# Editing a minibinder against a SecDF P1 head subdomain protein

The target was a SecDF P1 head subdomain domain-containing protein from Limisphaerales.

Target sequence: MMKICPRRFNIILILGLMAAGLWTGCQTSSPETRAKSGKRGKEASTLRFHYVINNDGTPRCLPITVYRNHPMTFYIDRSPFLWEANITKAEVVTNLGTYALRVEFDRSGAIALESVTTAQRSRHIAIYSDFGESRWLAAPLITQPVTNGVFEFTPDATLEETQRIARGLNNLARKKGTWFDRRKPMP

Starting binder sequence: NEELARLEEIFNYLLFKYLYLELRFEEKAEKNGGKISPEDEAILQSIYEAMERVYERIERLAQ

All structures and binding effects described here were predicted by computation, and none were measured.

## Contacts along the two binder helices

The first step combined L15A and E26L, a pair expected to hurt binding severely. In the starting design, which served as the first baseline, binder L15 lay against target W179 and binder E26 formed a salt bridge with target K42. Alanine offers an indole ring much less surface than leucine does, and leucine cannot pair with a charge. The variant could not be placed reliably on the target. Either loss may have been responsible, and neither edit was kept.

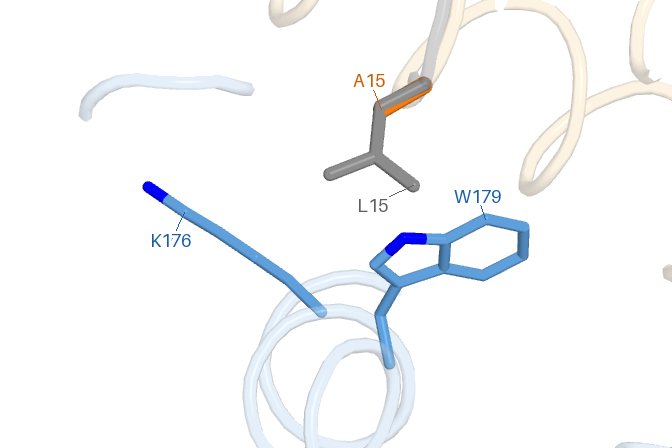
L15A is shown on the earlier design's pose near target K176 and W179, with the old side chain in gray, the new one in orange and target residues in blue. These views use one predicted model apiece and draw its polar contacts as dashes; the text counts only contacts that most of the models share.

Q45M, in helix 2, was expected to make little difference. Neither glutamine nor methionine held a lasting contact with the target, so the added hydrophobic surface apparently had no partner. As the binder repositioned, its E26 came to rest against target K42 and its Y13 left target W83. The baseline was unchanged.

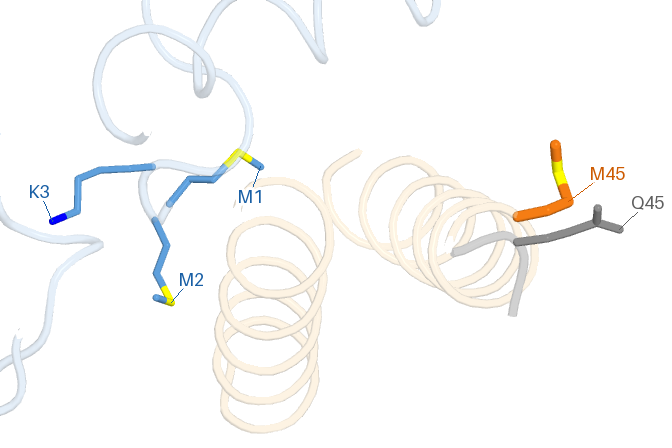
Q45M is shown with target M1, M2 and K3.

The next step, L23G, was expected to hurt. Binder L23, in helix 1, sat among target K42, A44, N171, L172 and K175, whereas glycine only grazed K42. The binder also moved, losing the salt bridge from its E22 to target K175 and the contact of its E30 with target K42. Removing the side chain probably left a well-filled site empty, and glycine also tends to destabilize helices. Leucine was retained.

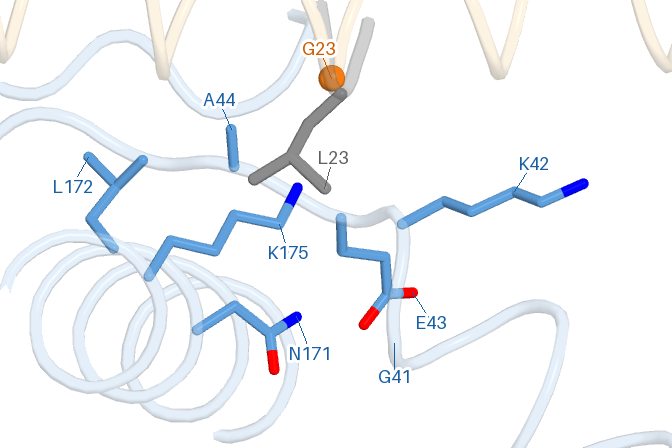
L23G is shown with target K42, A44, N171, L172 and K175.

F16W and E30R, made together, were expected to hurt a great deal. Binder F16 had nestled against target W83, E84, A85 and K176, and binder E30 had leaned on target K42. The variant had no dependable docked position. Tryptophan may have been too bulky for the site, or arginine may have been repelled by the lysine, but this step could not separate the two effects. Both edits were dropped.

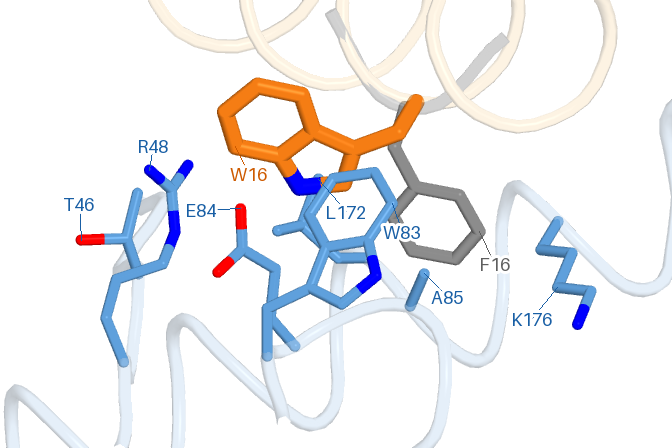
F16W is shown on the earlier design's pose near target W83, E84, A85 and K176.

At binder position 23 again, L23M was expected to hurt binding and was discarded. The model could not settle on a placement, so no new contacts could be compared with those of leucine. Methionine is hydrophobic and similar in size, but unbranched and more flexible. Together with the glycine result, this suggested that the site between target K42 and L172 favored the shape of leucine, and that hydrophobicity alone was not enough.

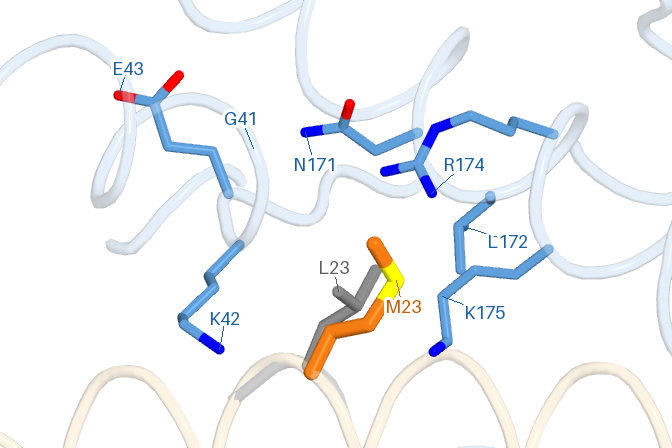
L23M is shown on the earlier design's pose near target K42, N171, L172 and K175.

No clear change was expected from Y13F. Both rings lay against target W83, suggesting that the tyrosine hydroxyl contributed little there. The binder shifted and its E26 settled against target K42, but the starting design remained the baseline.

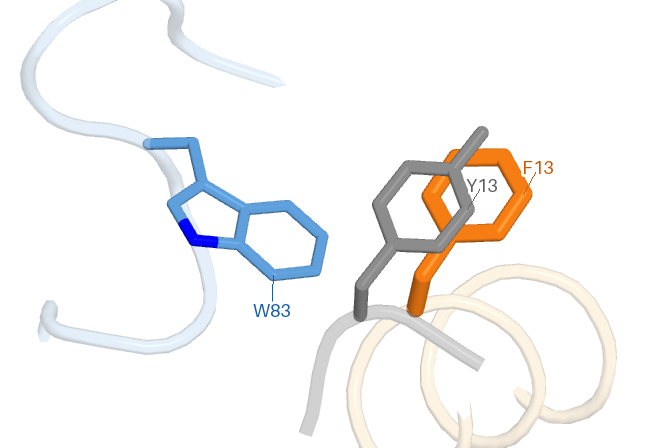
Y13F is shown with target W83.

## Helix 2 near target F180

Y55E was expected to help, and it became the new baseline. Binder Y55 had rested on target F180 and R183, while the glutamate made no persistent contact in this model. The binder adopted a different position, in which its F11 left target F180 and its E26 lay against target K42. The contacts did not explain the gain, although removing the large ring may have let the rest of the binder seat more favorably.

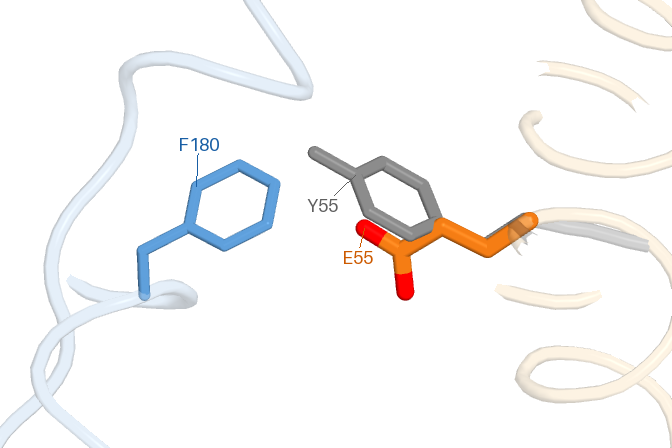
Y55E is shown with target F180, with the old binder laid onto the new pose.

## Helix 1 near target A44 and R164

Y20F, added to the Y55E baseline, was expected to help further and was carried forward. Binder Y20 had covered target A44, S45 and T46 and formed a hydrogen bond with target D130. Phenylalanine gave up that bond but kept the ring contacts. In the adjusted complex, binder R24 exchanged its packing against target A44 for a hydrogen bond to that residue's backbone, and binder E27 gained a salt bridge with target R164. These new polar interactions may have outweighed the lost bond, especially as a partly buried hydroxyl must first shed its water.

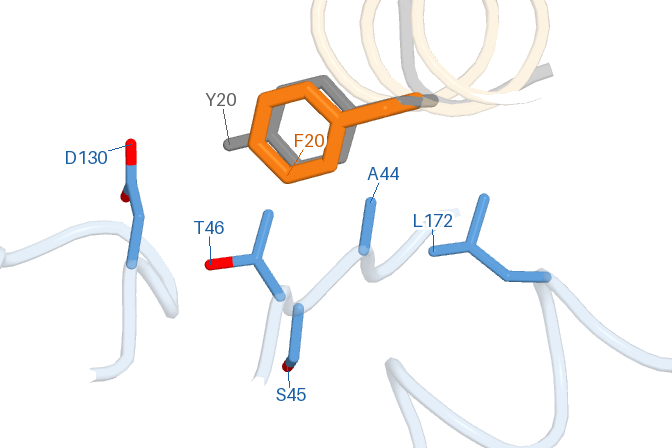
Y20F is shown with target A44, S45, T46 and D130.

The following step, E27V, was expected to hurt. Binder E27 had touched target K42 and paired with target R164, while sitting near the similarly charged target E43. Valine kept only the K42 contact, and binder L23 drew away from target N171 and L172 as the binder moved. The salt bridge was probably worth more than relief from the repulsion, and valine's poor fit in helices may have added to the cost. Glutamate stayed.

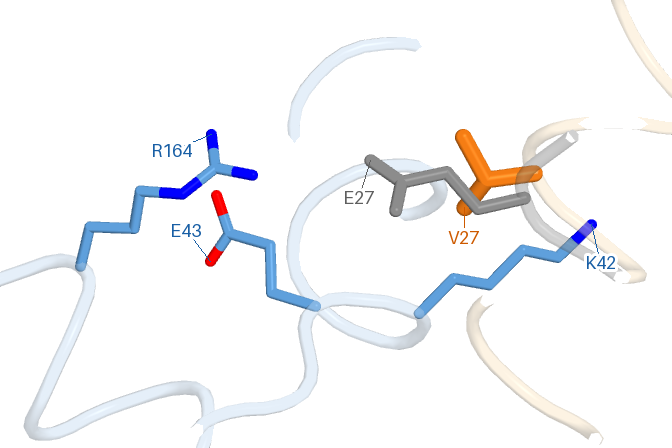
E27V is shown with target K42, E43 and R164.

## The N-terminal half of helix 1

E8T was expected to be roughly neutral and was not adopted. Neither side chain engaged the target consistently in these models, which may explain the tolerance. Elsewhere, binder Y13 lost its contact with target W83 without an evident penalty.

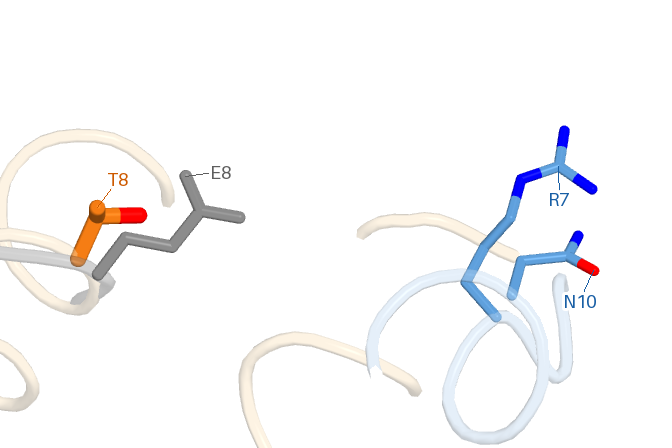
E8T is shown with target R7 and N10.

The paired edits N12M and F16M were expected to help, and both entered the baseline. Binder N12 had only brushed target W83 and A85, whereas M12 lay firmly against them and also reached target K176 and F180. Binder M16 kept the partners that F16 had in the preceding baseline: target W83, E84, A85, L172 and K176. The binder shifted and its Y13 parted from target W83. Two flexible, nonpolar side chains plausibly suited this surface of aromatic rings and lysine methylene groups. The new contacts arose at position 12, but neither edit was tested alone, so the gain belonged to the pair.

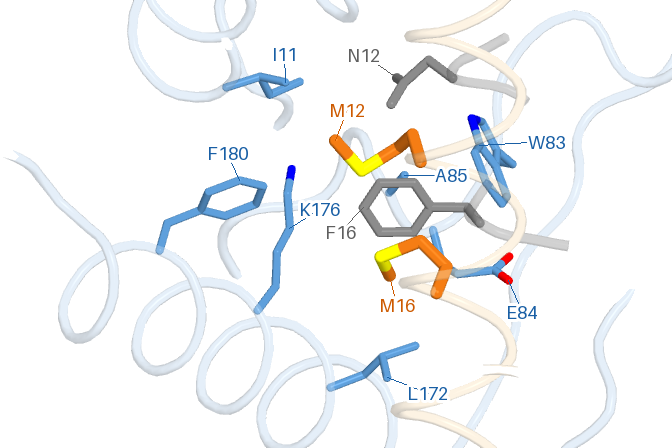
N12M and F16M are shown with target W83, E84, A85, L172, K176 and F180.

## Both ends of helix 1 and the start of helix 2

E30S was expected neither to help nor to hurt appreciably. Binder E30 had lain along target K42, which the shorter serine scarcely reached in the shifted complex. That contact therefore appeared dispensable, perhaps because binder L23 and E27 also met this lysine. The baseline kept E30.

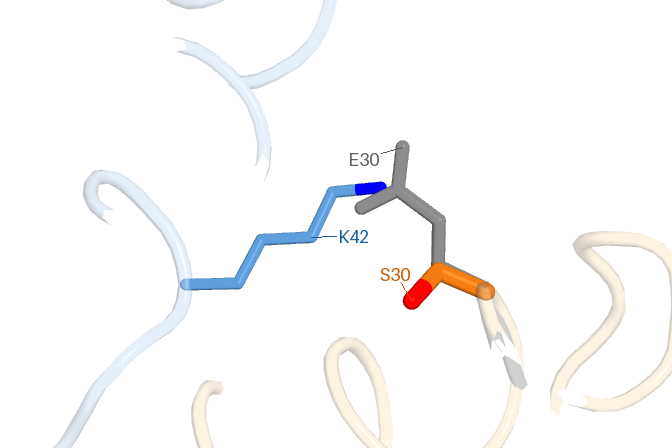
E30S is shown with target K42, with the old binder laid onto the new pose.

For A42Q, in helix 2, the expected effect was negligible. Neither alanine nor the longer, polar glutamine maintained contact with the target. A salt bridge appeared between binder E26 and target K42 as the binder moved, but it brought no clear overall gain, and the edit was set aside.

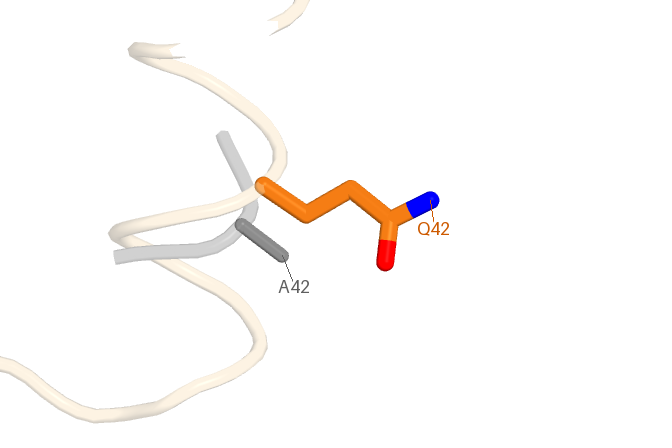
A42Q is shown, with no target residue close enough to be drawn.

L4Y was expected to leave binding much as it was. Binder L4, near the N terminus, had only skimmed target R8. Tyrosine can stack against arginine, but here it found no stable partner after the binder shifted. The edit was not kept.

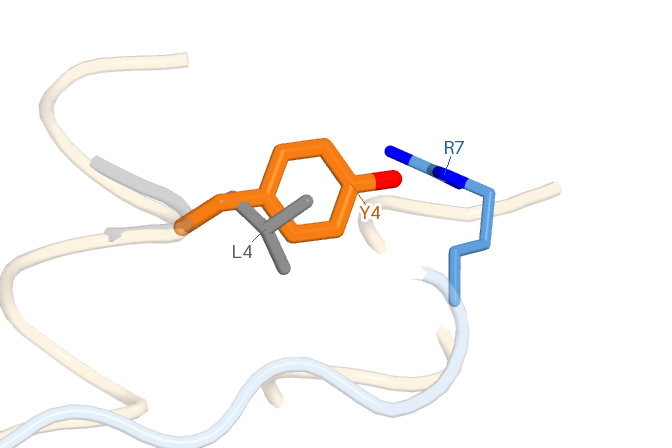
L4Y is shown with target R7.

Little change was expected from A5D, and the baseline stood. The binder's position altered, yet neither alanine nor aspartate made a sustained contact. The added negative charge apparently gained nothing from the basic residues near the target's N terminus.

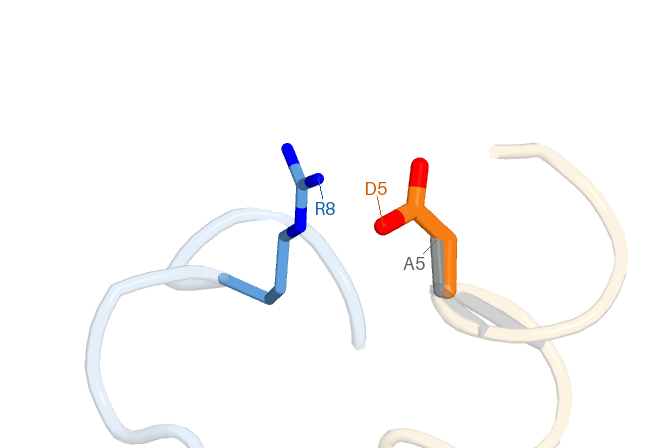
A5D is shown with target R8, with the old binder laid onto the new pose.

Together, L4G and F11R were expected to have no real effect. Binder L4 and F11 had made only glancing contacts, with target R8 and W179 respectively, and neither replacement held on to the target. The binder moved and its Y13 regained target W83. Tolerance of two such drastic edits suggested that both positions were peripheral in this baseline. Neither was retained.

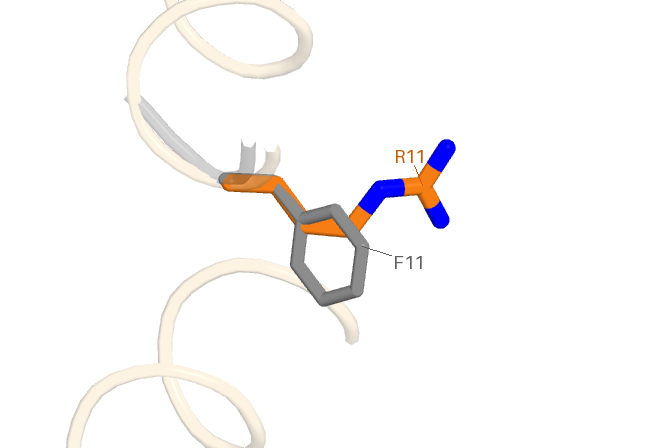
F11R is shown with the old binder laid onto the new pose and no target residue close enough to be drawn.

## The whole complex

The best design carried N12M, F16M, Y20F and Y55E. It was predicted to bind far better than the starting design, and its interface was modelled with confidence. In this model, binder E8 touched target R8 and binder E55 touched target L15, although neither had shown a consistent contact in its own step.

Final binder sequence: NEELARLEEIFMYLLMKYLFLELRFEEKAEKNGGKISPEDEAILQSIYEAMERVEERIERLAQ

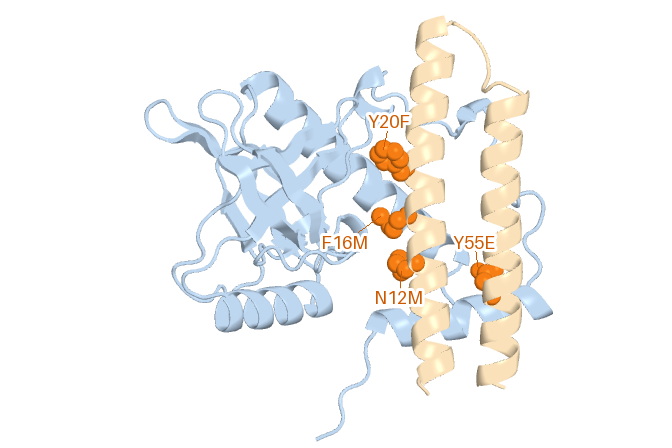
The final complex is shown with the target in pale blue, the binder in pale orange and the side chains that differ from the start as orange spheres.

## What the target wants from a binder

The predictions favored a nonpolar stripe along binder helix 1. Methionines at positions 12 and 16, as a pair, covered the surface around target W83, A85 and K176. Phenylalanine was preferred to tyrosine at position 20, over target A44 to T46, and leucine was the best residue tried at position 23, between target K42 and L172. Binder L19 lay against target K175 and K176, while binder L15, Y48 and M51 surrounded target W179, though none of these was edited alone.

Complementary charges bordered the stripe: binder E22 with target K175, binder R24 with target D130, and binder E27 with target R164. Only E27 was tested directly, and the predictions favored keeping it. At binder position 55, they preferred glutamate to tyrosine.

The predictions argued against glycine or methionine at binder position 23, valine at 27, and the combinations L15A with E26L and F16W with E30R. Binder positions 4, 5, 8, 11, 13, 42 and 45 tolerated the edits tried, as did position 30 with serine, but offered no predicted gain.